User: A tyrosine on one of the target's helices sits in the middle of the site I'm studying. The target is a lysozyme inhibitor LprI N-terminal domain-containing protein from Sphingomonadales, possibly just one domain, and the binder is a nanobody.

Target: MFILSLALLAASSTAPDPYICLGTTARAIAELREAGREPEARLLAAQSIWLDQVRPAVPGTADASLIEDARISRIDQPRRAFRRDLKRCLAQTPKPAK

Starting binder: QVQLVETGGGLVQAGGSLRLSCATSGFTFSNYIMGWYRQAPGKERELVASILRYGITAYADSVKGRFTISRDNAKNTISLEMNSLKPDDTAVYYCNIVGAGSRRPRNWGQGTQVTVSS

Predicted structure:
Amino acid sequence: MFILSLALLAASSTAPDPYICLGTTARAIAELREAGREPEARLLAAQSIWLDQVRPAVPGTADASLIEDARISRIDQPRRAFRRDLKRCLAQTPKPAK
Amino acid sequence: QVQLVETGGGLVQAGGSLRLSCATSGFTFSNYIMGWYRQAPGKERELVASILRYGITAYADSVKGRFTISRDNAKNTISLEMNSLKPDDTAVYYCNIVGAGSRRPRNWGQGTQVTVSS
């Protein structure tokens, strides 16, 4: 019955996409800074972890370019969907490898 | 339901060219990194090219300079232009979303066979 944790099942079939989450966290950081606010450490750490997940898909791409491409990929997302994705991306941030 | 349909494979002489196409449906295509994978008999499927929403690309060293990936976000398609083909490029080619290992694509198309004769 309790073969695997819900977190393990989510990772195998329902885990959020790393590129979406890199972009979603990057958009959140950029919006906070544009509003004159500093992002919480949790948000900054989440972006870093999602970046680690995306980096192997595009070897040789500078981190700043990857973050910016991902950010603008989310900029047209409606506010309600963006907030839902951000909540999910923060809640389901993988534990860091190191 | 996610669908991925690869076309454009065939038999070609070494040094030749092919252009593969991938039609997709069932997901918001423009939200994802897309890529071409290939699998030769007895080998693991490998990523050979990837493309981000706005056109940043990356290539496996074995195909760099010979293959060109492109995407059309309005038509939900990706393409792979393959030039200077070598027998080692012989494989079934698949398109899919590019993700981390546990986020690997859950659906695969049938693929398209590319056979490069010497």

How do they meet?

Model: Numbering each chain sequentially, without an antibody scheme, that is target Tyr19. Binder Ile33, Leu52 and Arg53 gather around it. The binder's CDR1 loop also reaches target Ile20 and Arg74, CDR2 lies along the helix carrying Asp69, and CDR3 meets Asp17 and Gln53. All structures and binding changes here are computed predictions, not observations. Each candidate is made from the baseline, the best design so far.

User: What's the verdict on V98L/A100F?

Model: Neutral: predicted binding is about unchanged, so the baseline stays. In CDR3, Leu98 touches target Ala57 as valine does, while Phe100 trades target Gln53 for Pro18, Val54 and Ala57. Binder Ser50 loses its hydrogen bond to that alanine's backbone, which may offset the added nonpolar contact.

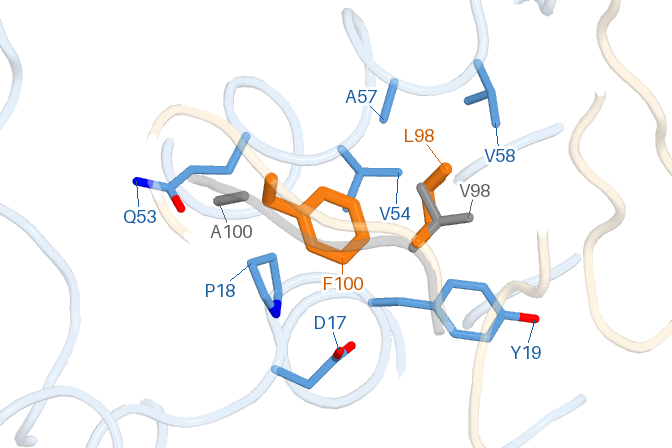
V98L/A100F near target Pro18, Val54 and Ala57, with old side chains gray, new ones orange and target residues blue. Dashes in these pictures mark polar contacts in a single prediction; the text follows the consensus of the predictions, so the two can differ.

User: Would I56D/R103Q hurt how this binder sticks?

Model: Yes, it's predicted to hurt. In CDR2, Asp56 hydrogen-bonds to target Ser65 but gives up isoleucine's packing against Asp69. In CDR3, Gln103 lacks arginine's hydrogen bond to the target's Ala15 backbone. The pose shifts: binder Arg53 gains a salt bridge with Asp69, while binder Asn31 loses target Ile20 and Arg74.

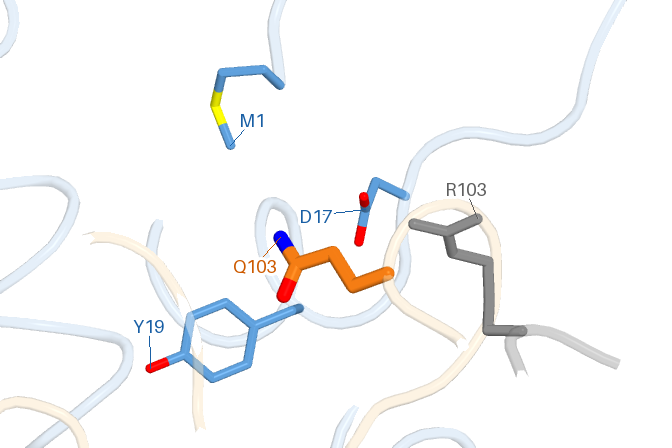
R103Q near target Asp17 and Tyr19, with the old binder overlaid on the new pose.

User: Would A58V/R103S be a step backward?

Model: Yes, predicted binding worsens sharply. In the baseline, binder Ala58 in CDR2 rests against target Val58, and binder Arg103 touches target Ala15 and Asp17. The candidate has no reliable pose. Crowding at 58 and lost reach at 103 are both plausible causes.

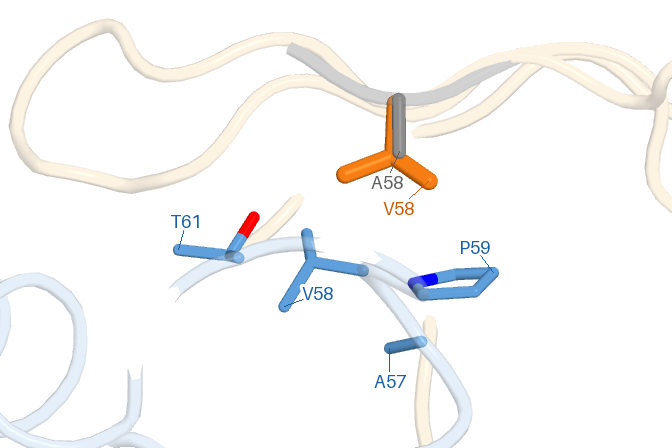
A58V overlaid on the baseline pose, near target Val58 and Pro59.

User: After Y32W/R103W, does binding go down?

Model: Yes, it's expected to go far down. Binder Tyr32 in CDR1 normally lies against target Asp17 and Ile20, with binder Arg103 also beside Asp17. Two bulky tryptophans may not fit there, but the model cannot place this candidate with confidence.

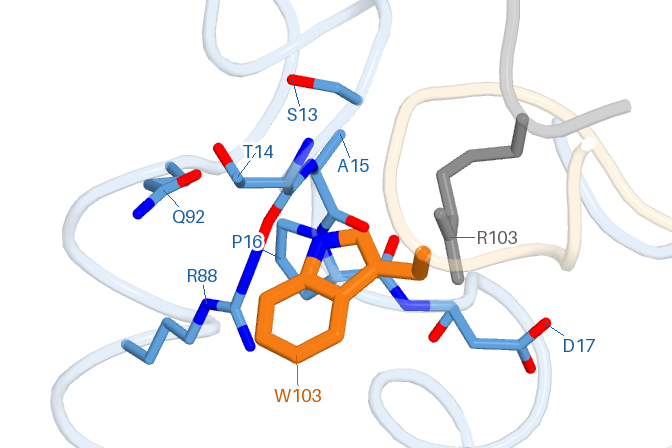
R103W overlaid on the baseline pose, near target Ala15, Asp17 and Arg88.

User: State how S50A/L52R alters the interaction.

Model: The predicted interaction is greatly diminished, with no dependable pose. In CDR2, Ala50 lacks the hydroxyl that bonds to the target's Ala57 backbone. Arg52 puts a long, charged chain where leucine nestles among target Tyr19, Val58 and Asp69. Either could be responsible.

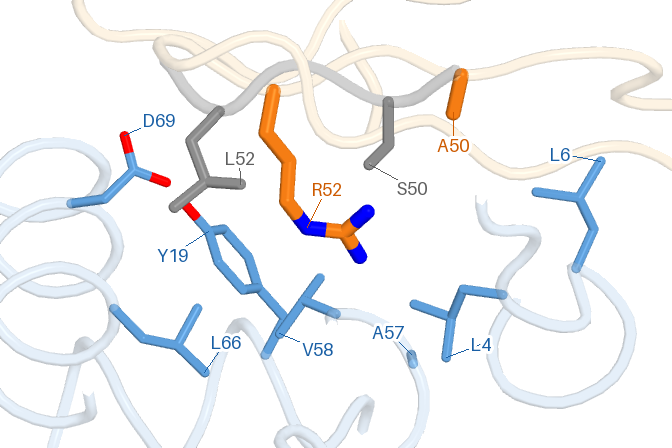
S50A/L52R near target Tyr19, Ala57, Val58 and Asp69.

User: Determine whether binding rises after Y54F/T57A.

Model: Yes, it's predicted to rise, and both CDR2 mutations enter the baseline. Binder Phe54 keeps tyrosine's contacts with target Ile72 and Ser73, suggesting that the ring suffices without its hydroxyl. Binder position 57 makes no lasting contact before or after. The contacts don't explain the gain.

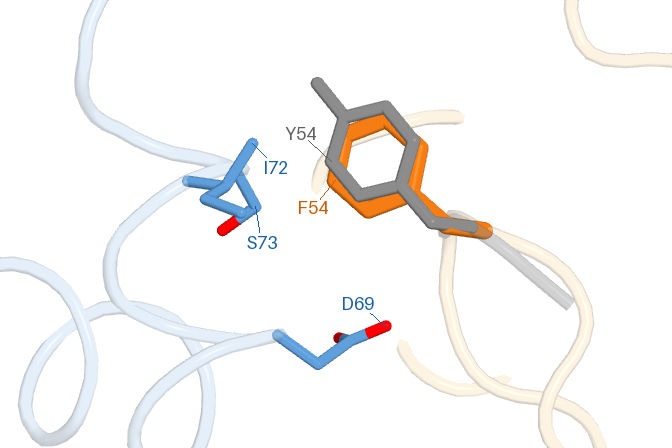
Y54F beside target Asp69, Ile72 and Ser73.

User: What's the verdict on I33K?

Model: Unfavourable, with much weaker predicted binding. Binder Ile33 in CDR1 leans on target Tyr19, and with lysine no convincing pose emerges. A flexible, charged side chain is probably a poor substitute for compact hydrocarbon beside that ring, since burying a charge costs its contact with water.

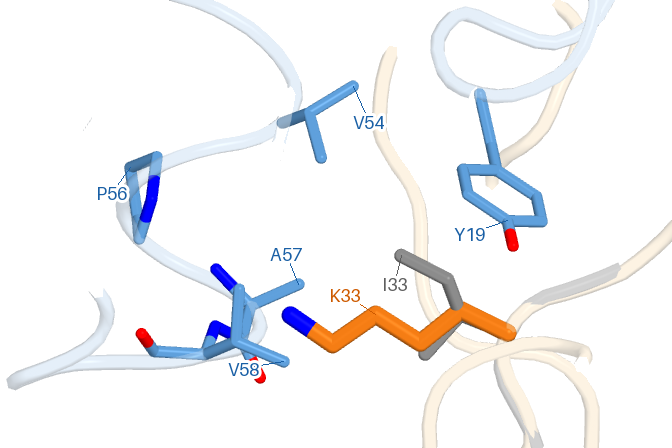
I33K overlaid on the baseline pose, near target Tyr19 and Ala57.

User: Would A58I hurt binding?

Model: Yes, it's predicted to hurt badly. Binder Ala58 now sits against target Val58 and Pro59. Isoleucine is also nonpolar, so its extra bulk is the likely problem, though there is no trustworthy pose to confirm a clash.

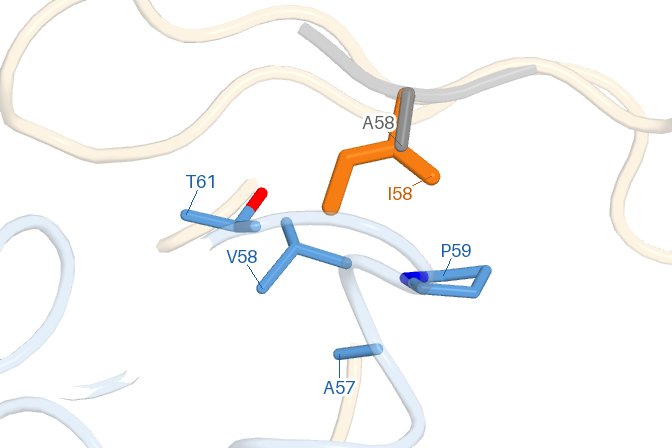
A58I overlaid on the baseline pose, near target Val58, Pro59 and Thr61.

User: Would I33Y be a step backward?

Model: Yes, a long one in the predictions, and the pose becomes uncertain. An aromatic ring might seem a natural partner for target Tyr19, but the space that binder Ile33 occupies may be too tight for it.

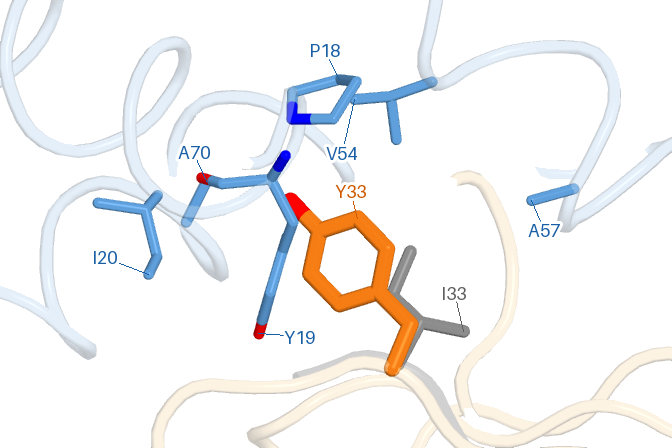
I33Y overlaid on the baseline pose, near target Pro18, Tyr19 and Ile20.

User: Does binding go down after F54Y/I56K?

Model: Yes, computed binding drops steeply, leaving no settled pose. Binder position 54 returns to tyrosine, which the starting design accommodates against target Ile72 and Ser73. That casts more suspicion on Lys56, although it isn't isolated. Opposite charge may not make up for isoleucine's packing against target Asp69.

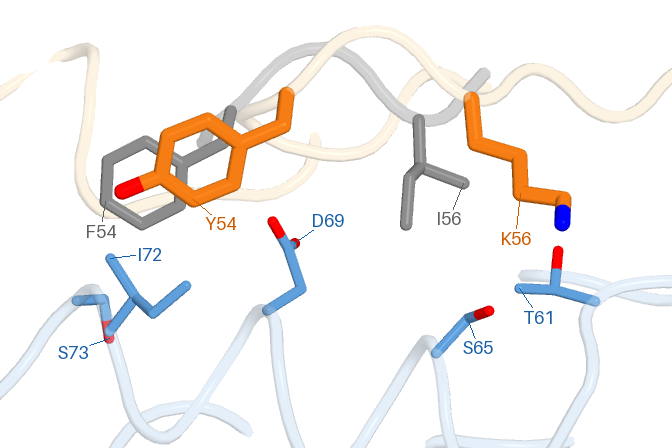
F54Y/I56K near target Ser65, Asp69, Ile72 and Ser73.

User: State how I56V/A100I alters the interaction.

Model: It is greatly diminished in the model. The shorter binder Val56 touches target Thr61 instead of Asp69, and Ile100 exchanges target Gln53 for Pro18, Tyr19 and Val54. Binder Phe54 picks up Asp69, but binder Tyr32 loses target Asp17 and Ile20, and Arg103 loses target Pro18. Those losses may outweigh the gains.

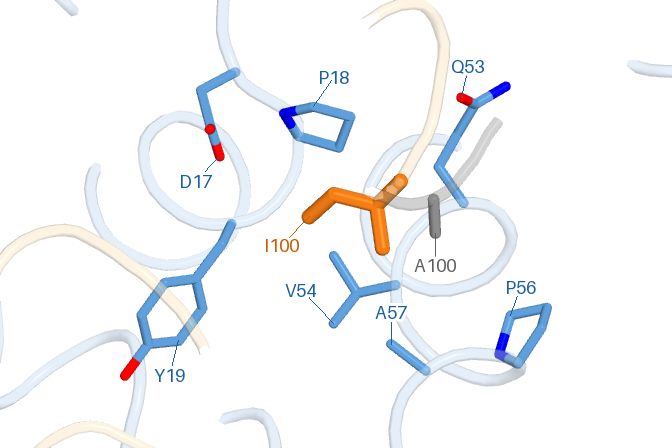
A100I near target Pro18, Tyr19, Gln53 and Val54.

User: Determine whether binding rises after A100L.

Model: Yes, predicted binding rises, and A100L joins the baseline. Where alanine meets target Gln53, leucine reaches Pro18 and Val54, a nonpolar patch it probably shields from water. Binder Ile33 also gains target Ala57, and Ile56 gains target Thr61 and Ser65, though binder Arg103 leaves Pro18. Phenylalanine and isoleucine reach this patch too, so their shapes or accompanying mutations may explain why those candidates don't benefit.

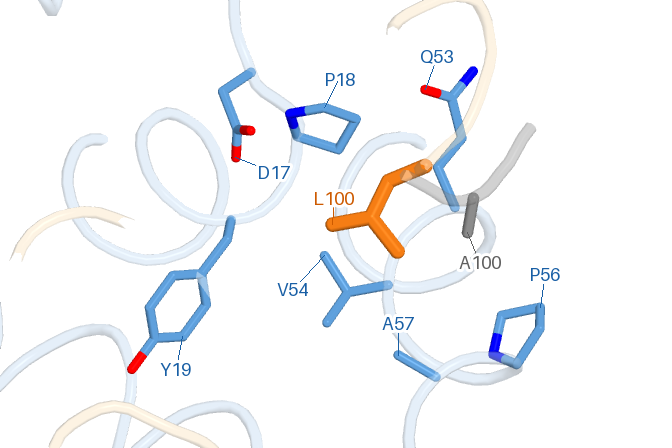
A100L near target Pro18, Gln53 and Val54.

User: What's the verdict on Y32N/I56F?

Model: Strongly unfavourable for predicted binding, with no clear placement. Binder Asn32 lacks the ring that covers target Asp17 and Ile20. Phe56 adds one where isoleucine fits against target Thr61, Ser65 and Asp69. The pair may open a gap in one place and crowd another.

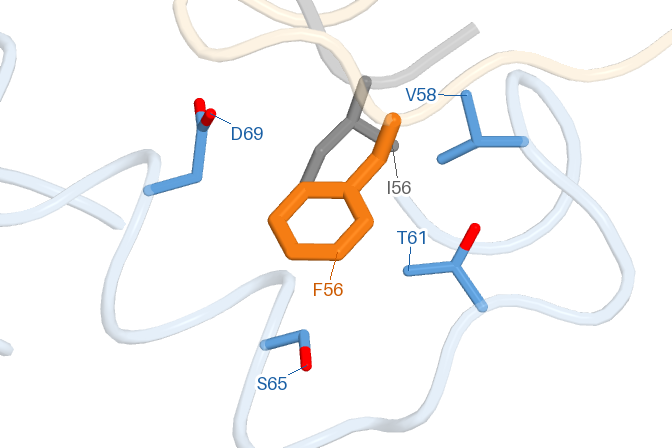
I56F near target Thr61, Ser65 and Asp69.

User: Would N31D/R106K hurt how it sticks?

Model: No, it's predicted to help, and both mutations carry into the baseline. In CDR1, Asp31 keeps the contact with target Ile20 and turns asparagine's hydrogen bond to Arg74 into a salt bridge. Binder position 106 in CDR3 has no stable contact either way. The charge pairing is the likelier cause, but no candidate separates the two.

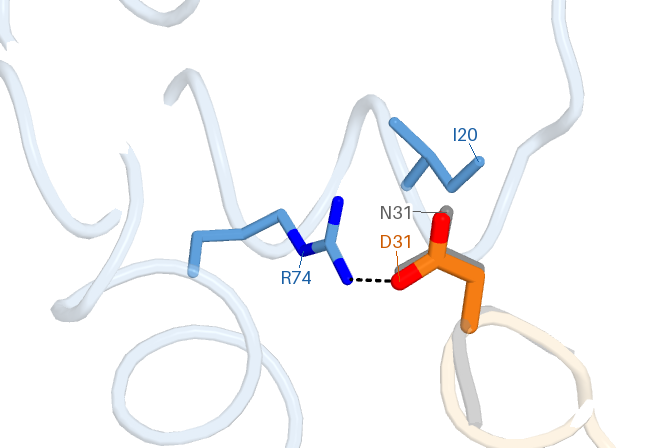
N31D beside target Ile20 and Arg74.

User: Would I33Y be a step backward on this baseline?

Model: Yes, modelled binding again worsens greatly, without a credible pose. Binder Ile33 now touches both Tyr19 and Ala57 on the target. The same result on two baselines supports the idea of a snug space that suits isoleucine.

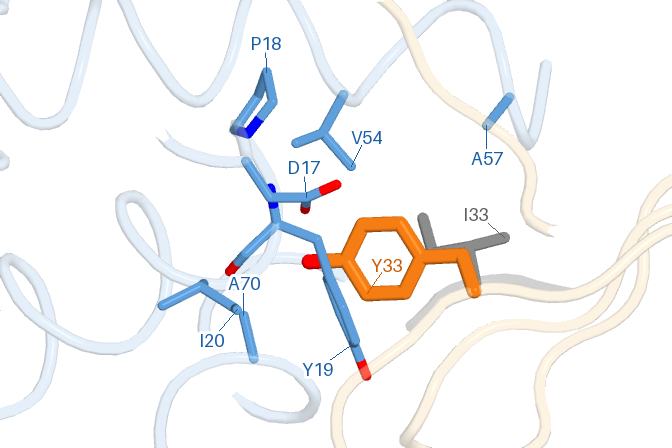
I33Y overlaid on the baseline pose, near target Tyr19, Val54 and Ala57.

User: After D31K/R103Y, does binding go down?

Model: Yes, it's predicted to go down a lot. Binder Lys31 replaces the salt bridge to target Arg74 with a like charge. Tyr103 still touches target Asp17, but lacks the salt bridge arginine now makes there and its bond to the Ala15 backbone. Binder Arg53 and Ile56 also lose packing against target Tyr19 and Asp69, respectively. Breaking both charge pairs probably contributes.

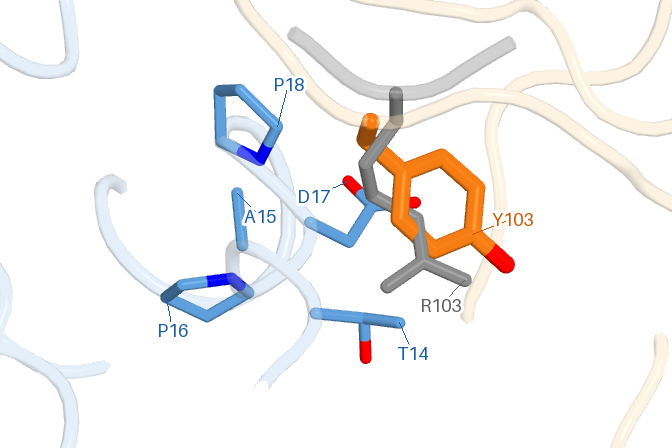
R103Y near target Ala15, Pro16 and Asp17.

User: State how I56Y alters the interaction.

Model: The computed interaction is diminished. Binder Tyr56 touches target Thr61, Ser65 and Asp69 just as isoleucine does, and Leu100 even gains target Tyr19. The contacts don't account for the decline; perhaps a flat ring fits this surface less comfortably.

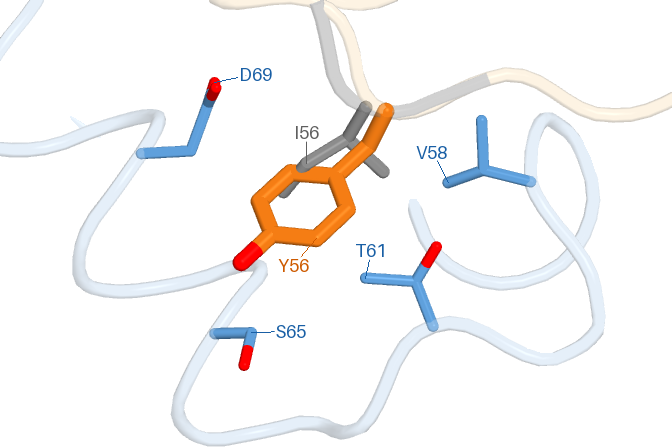
I56Y near target Thr61, Ser65 and Asp69.

User: Determine whether binding rises after R53T/A58M.

Model: No, it's predicted to fall sharply. In CDR2, Thr53 still touches target Tyr19 and Ser73 and hydrogen-bonds to Tyr19. It sheds arginine's like-charge approach to target Arg74, but also its bond to the Ser73 backbone. Binder Met58 stays against target Val58, yet the pose shifts and Ile56 leaves target Asp69. Added bulk at 58 may be displacing the loop.

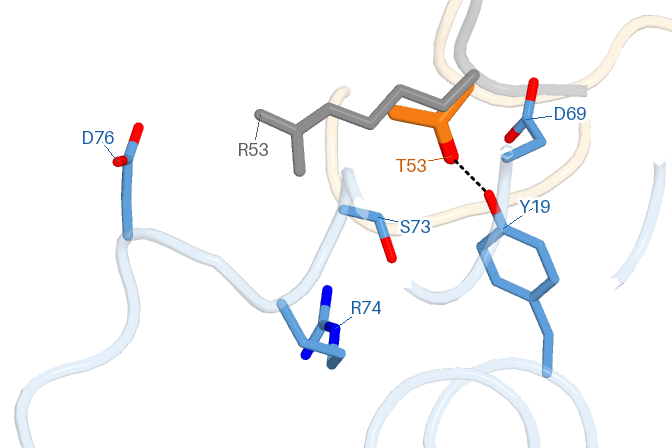
R53T near target Tyr19, Ser73 and Arg74.

User: What's the verdict on L52Q/I56M?

Model: Unfavourable, with far weaker binding expected and no firm pose. Binder Leu52 fills a largely nonpolar niche among target Tyr19, Val58, Leu66 and Asp69, which polar glutamine probably suits poorly. Flexible methionine may also fit target Thr61, Ser65 and Asp69 less well than isoleucine.

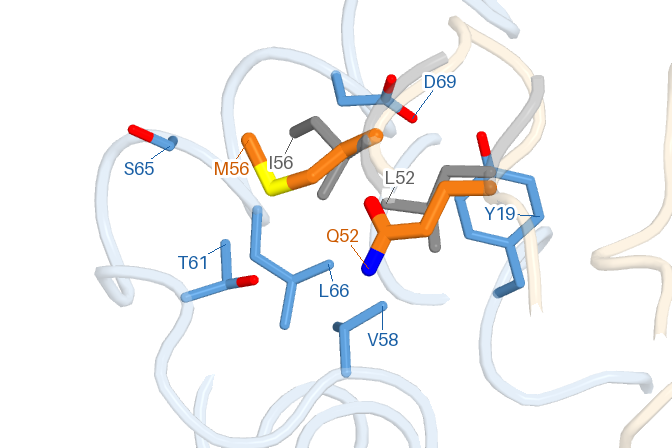
L52Q/I56M overlaid on the baseline pose, near target Tyr19, Leu66 and Asp69.

User: Which design comes out best overall?

Model: The one carrying N31D/Y54F/T57A/A100L/R106K. It is predicted to bind far better than the start, and its interface is modelled with confidence.

Final binder: QVQLVETGGGLVQAGGSLRLSCATSGFTFSDYIMGWYRQAPGKERELVASILRFGIAAYADSVKGRFTISRDNAKNTISLEMNSLKPDDTAVYYCNIVGLGSRRPKNWGQGTQVTVSS

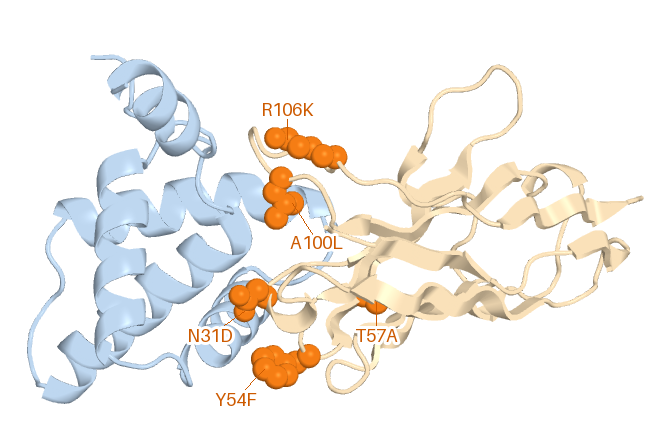
The whole final complex, with the target pale blue, the binder pale orange and side chains that differ from the start as orange spheres.

User: What does this target want from a binder?

Model: The predictions favour a close nonpolar fit around target Tyr19, supplied by binder Ile33 and Leu52, with Leu100 covering target Pro18 and Val54. A100L is the only gain traced to a single mutation. Along the target's Asp69 helix, they favour a ring at binder position 54 and isoleucine at 56, with a small alanine at 58 against the neighbouring target loop.

Around that core, they favour complementary polar groups: binder Asp31 facing target Arg74, binder Arg103 facing target Asp17, and binder Ser50 and Arg53 hydrogen-bonding to the target's backbone. This evidence comes from paired mutations, so each residue's share is uncertain.

They argue against lysine or tyrosine at binder position 33, extra bulk at 58 and a ring at 56. Less directly, they discourage polar side chains at 52, positive charge at 31, and replacing Tyr32 or Arg103.